Side-chain changes in a minibinder against a tRNA methyltransferase

The starting design was a 76-residue, three-helix minibinder set against a partly helical surface of the tRNA (guanine-N(7)-)-methyltransferase from a Rhodobacterales bacterium.

Target sequence, possibly a single domain: MTEEGKQHKIFGRRKGKSLSNLQKEYFKNYINDFSIFKTNDHGALNLRKINPKELFDGIEDIRLEIGFGMGDFLFEKALAHPNVGFVGCEVFENGVASLLAKIIKFRISNIRIHFGNCLDLIHNFNCLTLNKIYILFPDPWPKNKHKKRRFFNENNSTYLCSLLKKNGTILIATDIEDYANQILGIMQSKDDFNYIDSNFFQTEKKIKKNLDTKYQQKALKFGRKINYLNFKKND

Starting design: DFEEKLSEEEKEFVAVYARLAKEFNARRRELRKSGLSEEEIEKELRKARKEFLEILSSRFGGLEFVKKLRKDIIEE

Predicted starting complex, target first:
């Protein structure tokens, strides 16, 4: 199946509450100014191979967030890192509208958006172009029949990993143990990546194995465990 | 109200942020043309970013999102 002309299937929530009139106006008037891909005269996305450096003037450090939700993380990172270009993708219309409003209100210039399937980005960005990839709390699809809908799988991980520069990192966060195990298994199979600590969100959710079984069960039962899985591409 | 209107402190933040970001971007472009190595450029940009964030956090530390920016400074 060729990448050209094929729309990737989208899973996950695409719309929430109706957008406000102001949100609709921002979307209509500004989304194209910040969009990674342009639409043609018929409204179809013009997907093409792209070096993400083209999106920014003179920026070498480019980072991607897959599924940015309401956009708070991407917004806060872009404010804190004026030297970094941020690209993000999201299928949830209300989340895109939320981030766009933040971009306009705060006059942010170092964010670009893809409203659509994140596969459009990871299949069309040139290899070895990103410094960091963030995948925070991706949809876990917990029913066995739906687990193939998980974004982080063997095939997608191959594309994601190819986009990272040497020493680039990918950070995946999940509070779903089964998904964390899948991610670890996939990434451990890749000879060119190493697991590293993440100081940003507290390190590893490696539960102390030395805990009494009774205490370990109690801790798991009453506390949420967030797995911050950080991997670095070898030099 | 929030959806359409910034507080007076937020309006001031936006104005100061826009000026500082413009200055930062100009400094970045100057460094890219300087002949310095990528390592030295990165070092200078890290220093400029720290100054950028210190100004924002010292003047607007009461804003919740600015409190998060200060945490990001410490962790990076």
């Amino acid at each position: 199946m060729t990448e050209e002309g094929k729309q990737h299937k989208i899973f996950g929530r695409r719309k929430g509450k109706s957008l406000s009139n102001l949100q609709k106006e921002y979307f209509k008037n500004y989304i194209n100014d910040f969009s990674i891909f342009k639409t043609n005269d018929h409204g179809a996305l013009n997907l093409r191979k792209i070096n993400p450096k083209e999106l920014f003037d003179g920026i070498e450090d480019i980072r991607l967030e897959i599924g940015f939700g309401m956009g708070d993380f991407l917004f806060e990172k872009a404010l804190a890192h004026p030297n970094v270009g941020f690209v993000g993708c999201e299928v949830f219309e209300n989340g895109v509208a939320s981030l766009l409003a933040k971009i306009i209100k705060f006059r942010i210039s170092n964010i670009r958006i893809h409203f659509g399937n994140c596969l459009d980005l990871i299949h069309n960005f040139n290899c070895l172009t990103l410094n960091k990839i963030y995948i925070l709390f991706p949809d876990p699809w917990p029913k066995n029949k739906h687990k193939k809908r998980r974004f982080f799988n063997e095939n997608n991980s191959t594309y994601l990993c190819s986009l990272l520069k040497k020493n680039g990192t990918i950070l995946i966060a999940t509070d779903i143990e089964d998904y964390a195990n899948q991610i670890l298994g996939i990434m451990q199979s890749k000879d060119d990546f190493n697991y590293i600590d993440s100081n940003f969100f507290q390190t590893e959710k490696k539960i102390k194995k030395n805990l009494d079984t009774k205490y370990q069960q109690k801790a798991l039962k009453f506390g949420r465990k967030i797995n911050y899985l950080n991997f670095k591409k070898n030099d | 109200d929030f959806e359409e209107k910034l507080s007076e402190e937020e309006k001031e933040f936006v104005a100061v942020y826009a000026r500082l970001a413009k200055e930062f971007n100009a400094r970045r472009r100057e460094l890219r043309k300087s002949g310095l190595s990528e390592e030295e450029i990165e070092k200078e940009l890290r220093k400029a970013r720290k100054e950028f964030l210190e100004i924002l956090s010292s003047r607007f530390g009461g804003l919740e999102f600015v409190k998060k920016l200060r945490k990001d400074i410490i962790e990076e």

The binder's Phe13, Val14, Tyr17, Phe65 and Leu69 covered a hydrophobic patch formed by target Leu79 and Phe106. Nearby, binder Leu53 rested on target Ala80, and binder Phe24 and Phe52 on target Pro82. Binder Lys68 and Asp72 formed salt bridges with target Glu76 and Lys77, respectively.

All structures and outcomes were computed rather than measured, with changes in binding inferred from a model's assessment of each predicted interface. Each mutant was built from, and compared with, the best design so far, called the working design. Residues below are the binder's unless assigned to the target.

1. The first mutant had lysine in place of Arg28, which had hydrogen-bonded to the backbone of target Asp57 and Gly58, and leucine in place of Glu76, which had grazed target His81. The pair was computed to be unfavorable. Lys28 only brushed target Gly58 and Asn83, while Leu76 lay loosely by target Lys77, Lys132 and Lys206, surroundings that probably suited an acid better.

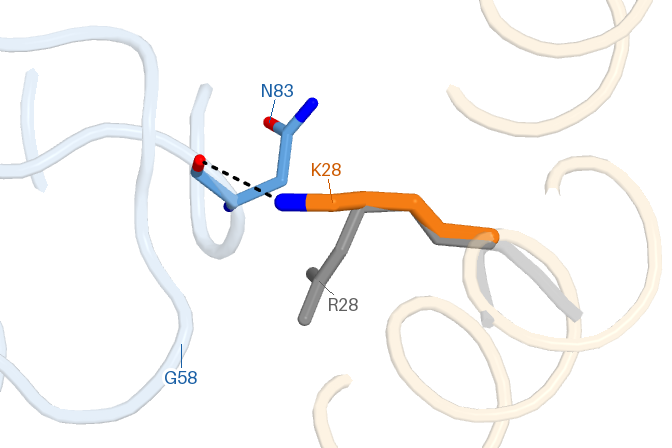
Lysine (orange) in place of Arg28 (gray) near target Gly58 and Asn83 (blue), with the old binder laid onto the new pose. Each close-up shows one of several predicted models, with close polar atoms joined by dashes; the text counts only contacts that most of the models share.

2. Glutamine was tried in place of Arg28, the partner of the target's Asp57 and Gly58, with glutamate in place of Lys71, which had no steady contact. The result was a predicted gain, and this became the working design. Gln28 met target Asn83, Glu71 met target Thr203, and the binder shifted, bringing Phe2 onto target Tyr26 and Leu6 and Glu10 onto target Lys105. The new seating may have outweighed the lost hydrogen bonds, though neither change was isolated.

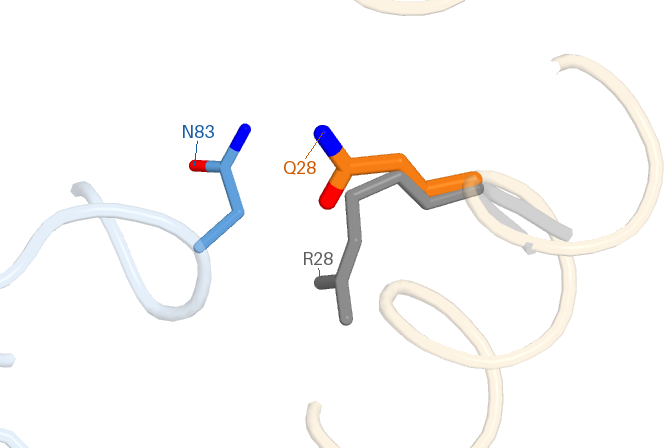
Glutamine in place of Arg28 beside target Asn83, with the old binder laid onto the new pose.

3. This mutant carried lysine in place of Arg32, alanine in place of Lys68, lysine in place of Glu71 and glutamate in place of Asp72. The old residues had, respectively, grazed target Glu60, paired with target Glu76, touched target Thr203, and bonded to target Lys77 and His81. The set was predicted to be tolerated but was not kept. Ala68 still touched target Glu76, Lys71 reached target Ile207, and Glu72 retained the salt bridge without the hydrogen bond to target His81. Losses and gains may have balanced.

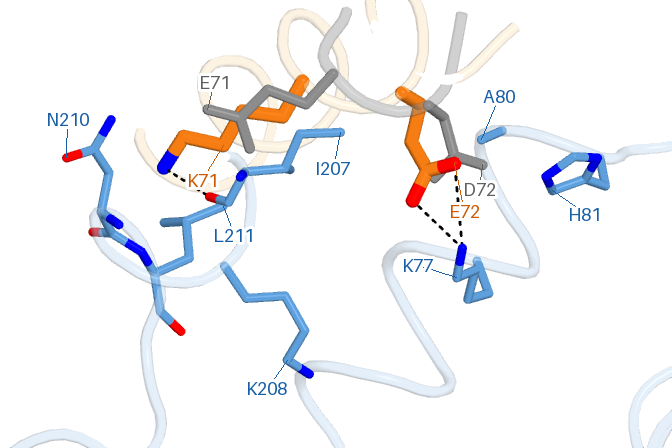
Glutamate in place of Asp72 and lysine in place of Glu71, with target Lys77, His81 and Ile207.

4. Methionine went in place of Phe2, serine in place of Val14, glutamate in place of Tyr17 and leucine in place of Glu75. Their main target partners had been Tyr26, Phe106, Leu79 and Lys77, in that order. The predicted loss was large, and the binder could not be placed reliably. Putting polar groups against the hydrophobic patch was a plausible cause.

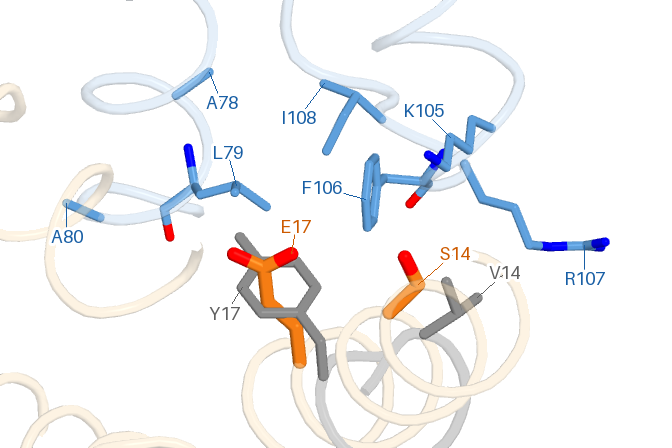
Glutamate in place of Tyr17 and serine in place of Val14, laid onto the earlier pose near target Leu79 and Phe106.

5. The next mutant combined tyrosine in place of both Phe2 and Phe24, threonine in place of Glu10 and lysine in place of Arg32. Phe2 had touched target Tyr26, Phe24 had covered target Pro82 and Asn83, Glu10 had paired with target Lys105, and Arg32 had skimmed target Glu60. It was computed to be strongly unfavorable. No dependable pose emerged to show whether the added hydroxyls or the missing salt bridge mattered.

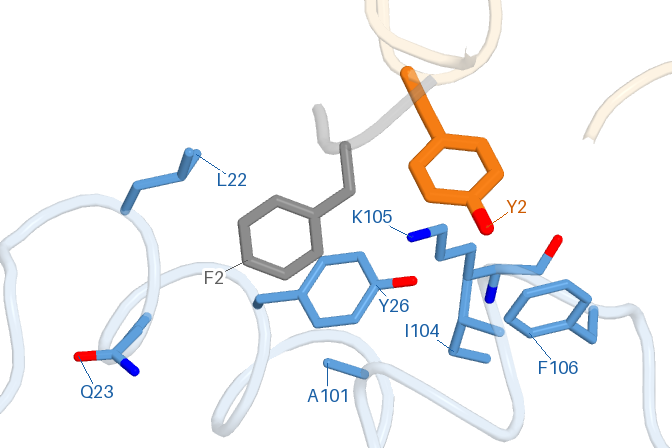
Tyrosine in place of Phe2, laid onto the earlier pose near target Tyr26 and Lys105.

6. Glutamate was introduced alone in place of Asp72, which had paired with target Lys77, touched target Ala80 and hydrogen-bonded to target His81. This was predicted to be severely damaging, leaving no convincing arrangement of the complex. Since the charge was unchanged, the extra methylene probably misplaced the carboxylate. Mutant 3 had tolerated the same change, so its cost seemed to depend on the accompanying residues.

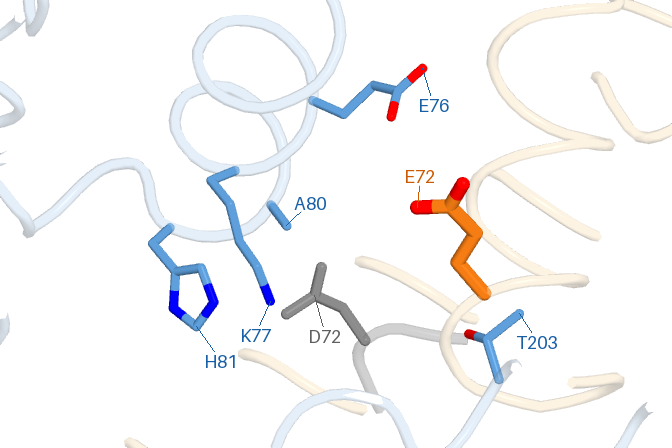
Glutamate in place of Asp72, laid onto the earlier pose near target Lys77, Ala80 and His81.

7. Leucine in place of Phe2, which had rested on target Tyr26, accompanied glutamate in place of Asp72, the partner of target Lys77 and His81. A large predicted loss followed, with the binder's position uncertain. The change at position 72 could account for this alone, so little was learned about Leu2.

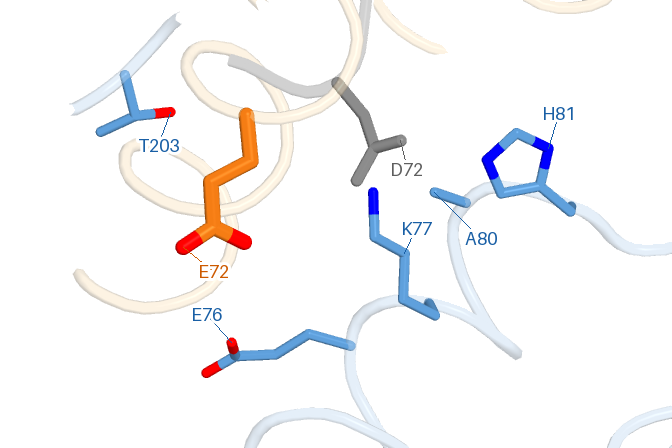
Glutamate in place of Asp72, overlaid on the earlier pose with target Glu76, Lys77 and His81.

8. This mutant had asparagine in place of Asp1, lysine in place of Leu53, alanine in place of Phe65 and valine in place of Asp72. Asp1 had lacked a steady partner, Leu53 had touched target Ala80, Phe65 had covered target Phe75, Leu79 and Phe106, and Asp72 had paired with target Lys77. The combination was computed to be highly unfavorable and gave no trustworthy pose. Removing hydrophobic cover and a salt bridge together probably left too little to seat the binder.

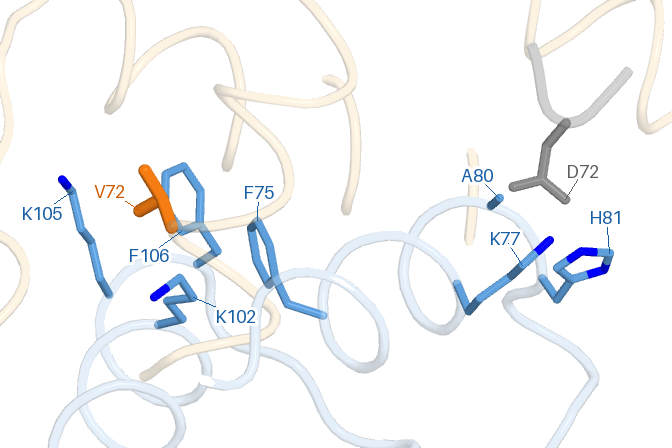
Valine in place of Asp72, laid onto the earlier pose near target Lys77, Ala80 and His81.

9. Phenylalanine was put in place of the unengaged Asp1, and leucine in place of Ile74, which had touched target Gln202. The changes were predicted to be tolerated and were not carried forward. Phe1 merely brushed target Leu22 and Tyr26, and Leu74 held no lasting contact, suggesting that both positions were peripheral.

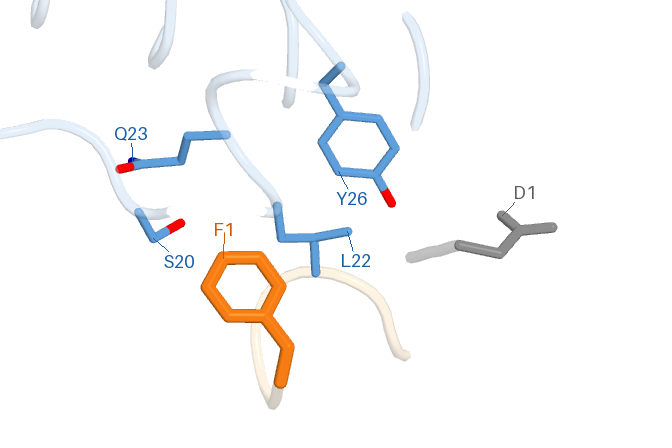
Phenylalanine in place of Asp1 near target Leu22 and Tyr26, with the old binder laid onto the new pose.

10. Histidine stood in place of Arg32, serine in place of Arg49, aspartate in place of Phe52 and leucine in place of Glu71. Arg32 had grazed target Glu60, Arg49 had hydrogen-bonded to the backbone of target Ala80, and Phe52 and Glu71 had met target Pro82 and Thr203, respectively. The mutant was predicted to be very damaging and had no reliable placement. A charge beside the proline's nonpolar ring, or the lost backbone bond, may have contributed.

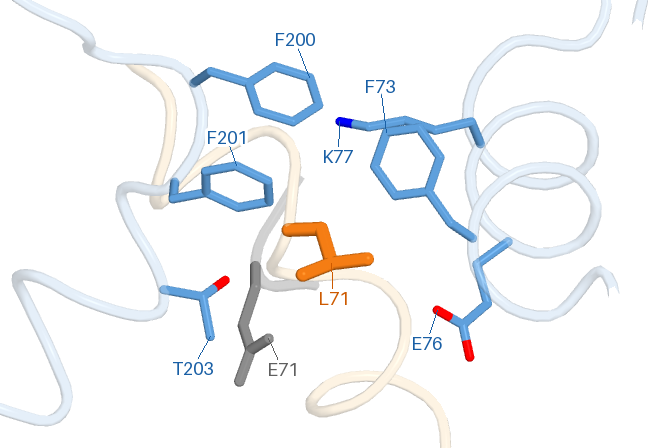
Leucine in place of Glu71, laid onto the earlier pose near target Phe200 and Thr203.

11. Glutamine in place of Ala18 and leucine in place of Asn25 were combined with alanine in place of both Lys68 and Glu75. Ala18 had lacked a steady contact, Asn25 had skimmed target Pro82 and Asn83, and Lys68 and Glu75 had paired with target Glu76 and Lys77. The mutant was predicted to be advantageous and became the working design. Gln18 hydrogen-bonded to the backbone of target Phe106 and Arg107, while Leu25, Ala68 and Ala75 lay against target Asn83, Glu76 and Lys206, respectively. Together these contacts apparently outweighed the lost salt bridges, including that between Glu10 and target Lys105.

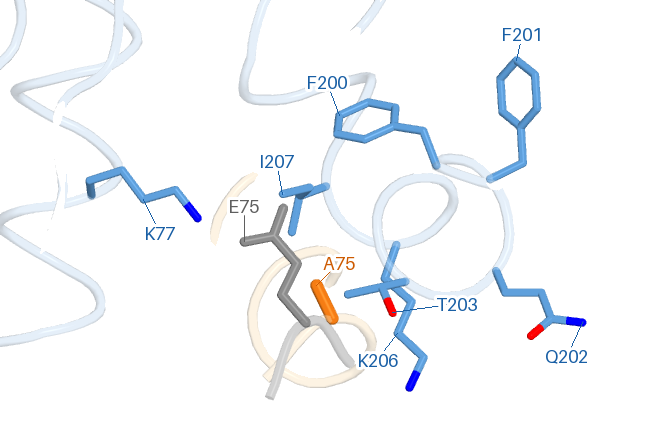
Alanine in place of Glu75, with target Lys77, Phe200 and Lys206.

12. Tryptophan went in place of both Ala21 and Phe24, neighbors of target Pro82, with valine in place of Phe65 on the hydrophobic patch and glutamine in place of Ile74, which had touched target Lys206. The predicted loss was large. Trp21 reached target Asn110 and Val65 kept the old partners, but the binder shifted, Trp24 left target Pro82, and Leu25 and Gln28 stopped packing against target Asn83. Gln18 also lost its bond to target Phe106. The bulky rings may have displaced the first helix.

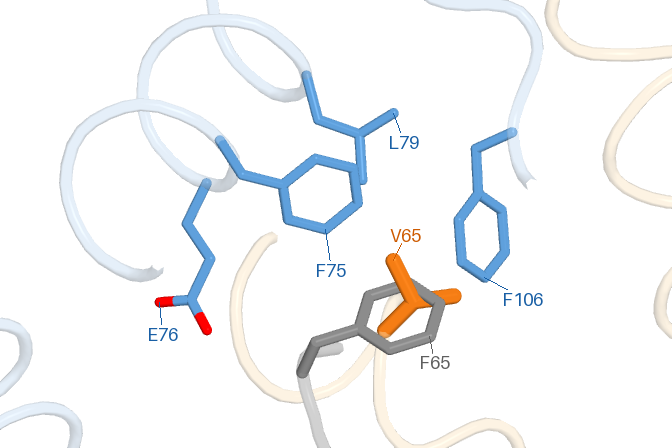
Valine in place of Phe65, with target Phe75, Leu79 and Phe106.

13. This mutant carried isoleucine in place of Ala21, tyrosine in place of Phe24, methionine in place of Gln28 and leucine in place of Phe65. The first two had rested on target Pro82, Gln28 had hydrogen-bonded to target Asn83, and Phe65 had spanned target Phe75, Leu79 and Phe106. It was computed to be strongly unfavorable. Tyr24 gained a hydrogen bond to target Asn83, but Met28 hardly reached that residue, and Leu65 retained only target Phe106. Phe13 also left target Leu79, so thinner cover of the patch was a possible cause.

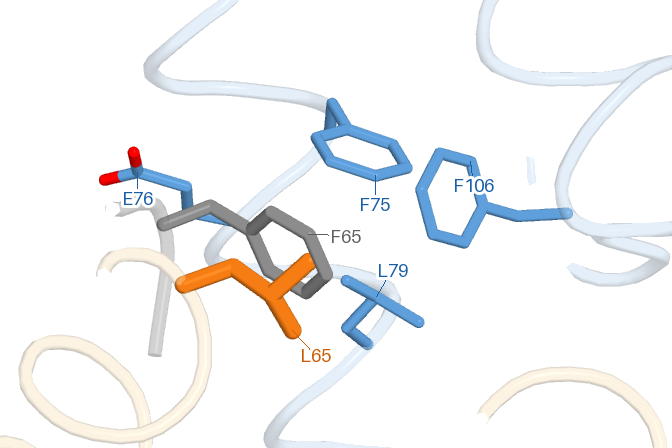
Leucine in place of Phe65, with target Phe75, Leu79 and Phe106.

14. Leucine was tested alone in place of Phe2, which by then lay against target Tyr26, Tyr30, Ala101 and Ile104. It was predicted to be tolerated, and the working design stayed as it was. Leu2 made no steady contact, while Glu4 gained a backbone hydrogen bond with target Lys105. Either that bond compensated, or the ring had contributed less than its contacts implied.

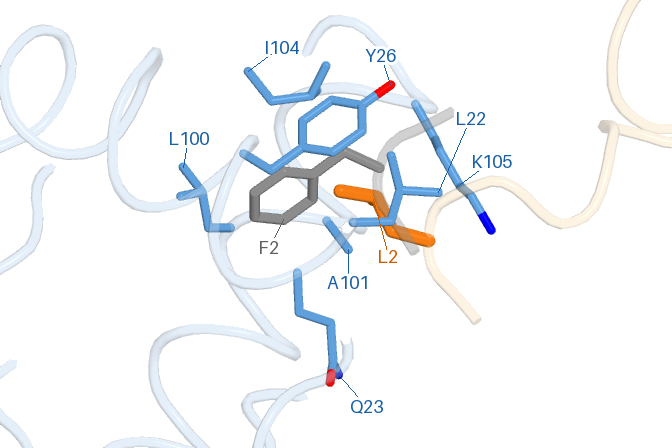
Leucine in place of Phe2, with target Tyr26, Ala101 and Ile104.

15. Phenylalanine was introduced in place of Leu69, which had rested on target Leu79 and Ala80. The change was computed to be favorable and entered the working design. Phe69 kept the same partners, while Glu10 regained target Phe106 and the binder's Glu76 formed salt bridges with target Arg63 and Lys132. The larger ring may have filled the space better and settled the binder's end against these basic residues.

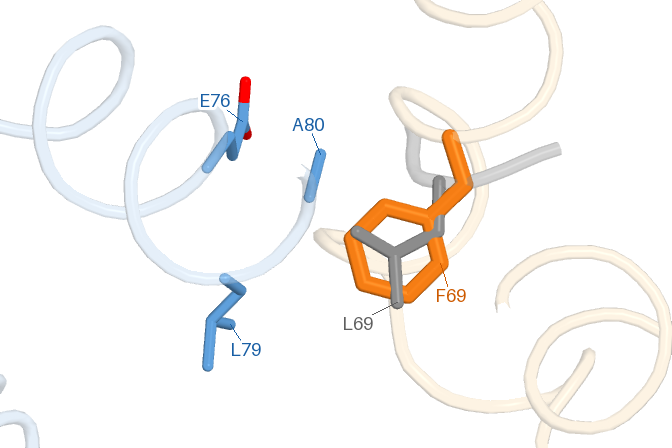
Phenylalanine in place of Leu69, with target Glu76, Leu79 and Ala80.

16. Methionine went in place of the binder's Glu76, which had paired with target Arg63, Lys77 and Lys132 and touched target His81. This was predicted to be severely damaging, and no credible pose remained. A neutral side chain could not form those salt bridges, which suggested that the acid anchored this end of the binder.

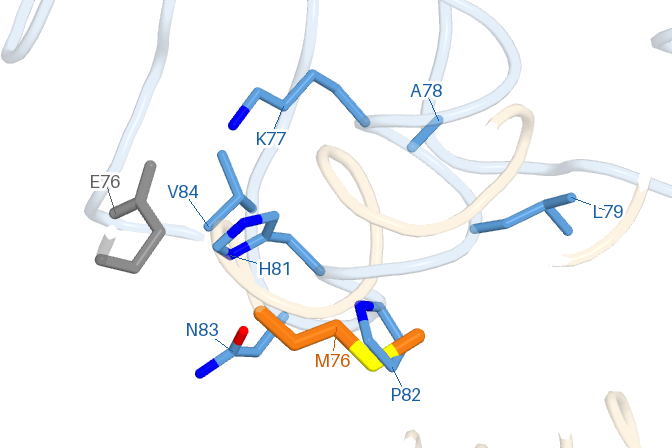
Methionine in place of binder Glu76, laid onto the earlier pose near target Lys77 and His81.

17. Tyrosine in place of Phe2 came with phenylalanine in place of Leu6, tryptophan in place of Phe13 and serine in place of Phe52. Phe2 had touched target Tyr26, Leu6 and Phe13 had shared target Phe106, and Phe52 had covered target Pro82. The outcome was a large predicted loss, without a dependable pose. Crowding around target Phe106 and uncovering the proline were both possible causes.

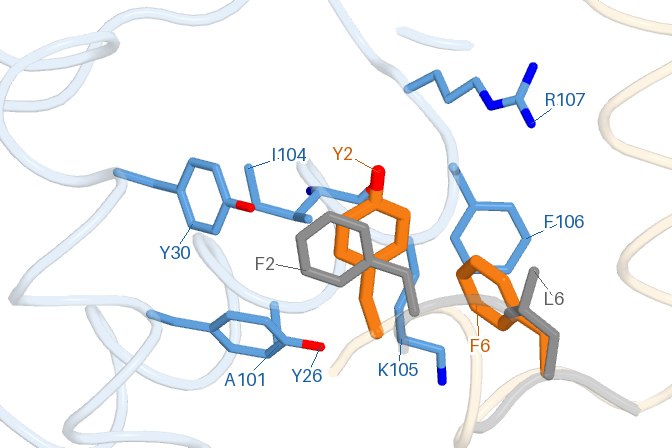
Tyrosine in place of Phe2 and phenylalanine in place of Leu6, laid onto the earlier pose near target Tyr26, Lys105 and Phe106.

18. Arginine was tried in place of Lys5, which had lightly touched target Lys105. It was computed to be neutral and was not retained. Arg5 found no steady partner, consistent with a loop position that contributed little.

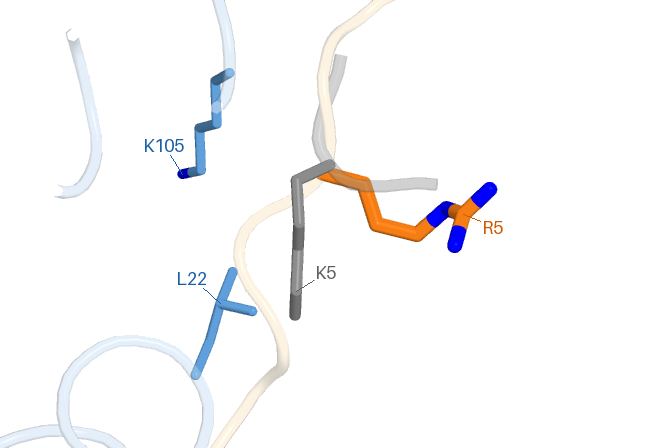
Arginine in place of Lys5, with target Leu22 and Lys105.

The best design overall was mutant 15, a large predicted gain over the start, with a confidently modelled interface. It had acquired Gln28 and Glu71, then Gln18, Leu25, Ala68 and Ala75, and finally Phe69.

Final design: DFEEKLSEEEKEFVAVYQRLAKEFLARQRELRKSGLSEEEIEKELRKARKEFLEILSSRFGGLEFVKAFREDIIAE

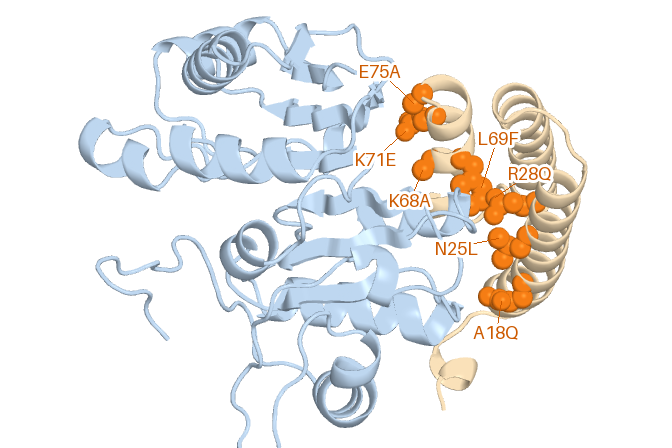
The final complex, with the target pale blue, the binder pale orange and side chains that differ from the start as orange spheres.

The predictions favored a hydrophobic, largely aromatic center. Binder Phe13, Val14, Tyr17, Phe65 and Phe69 covered target Leu79 and Phe106, Leu53 met target Ala80, and Ala21, Phe24 and Phe52 surrounded target Pro82. Among these, only the benefit of Phe69 was isolated. Beside this center, the predictions favored acids: a short aspartate at position 72 for target Lys77 and His81, and glutamate at 76 for target Arg63, Lys77 and Lys132. Glutamines at 18 and 28 supplied hydrogen bonds along the first helix, although each arrived with other changes.

The clearest things to avoid were removing the charge at position 76 and lengthening Asp72 on its own. Combinations that shrank Phe65, enlarged positions 21 and 24, or put small polar or acidic residues at 14, 17 or 52 were also predicted to be damaging. Positions 1, 2, 5 and 74 accepted some changes at little predicted cost, and the salt bridges from 68 and 75 appeared dispensable.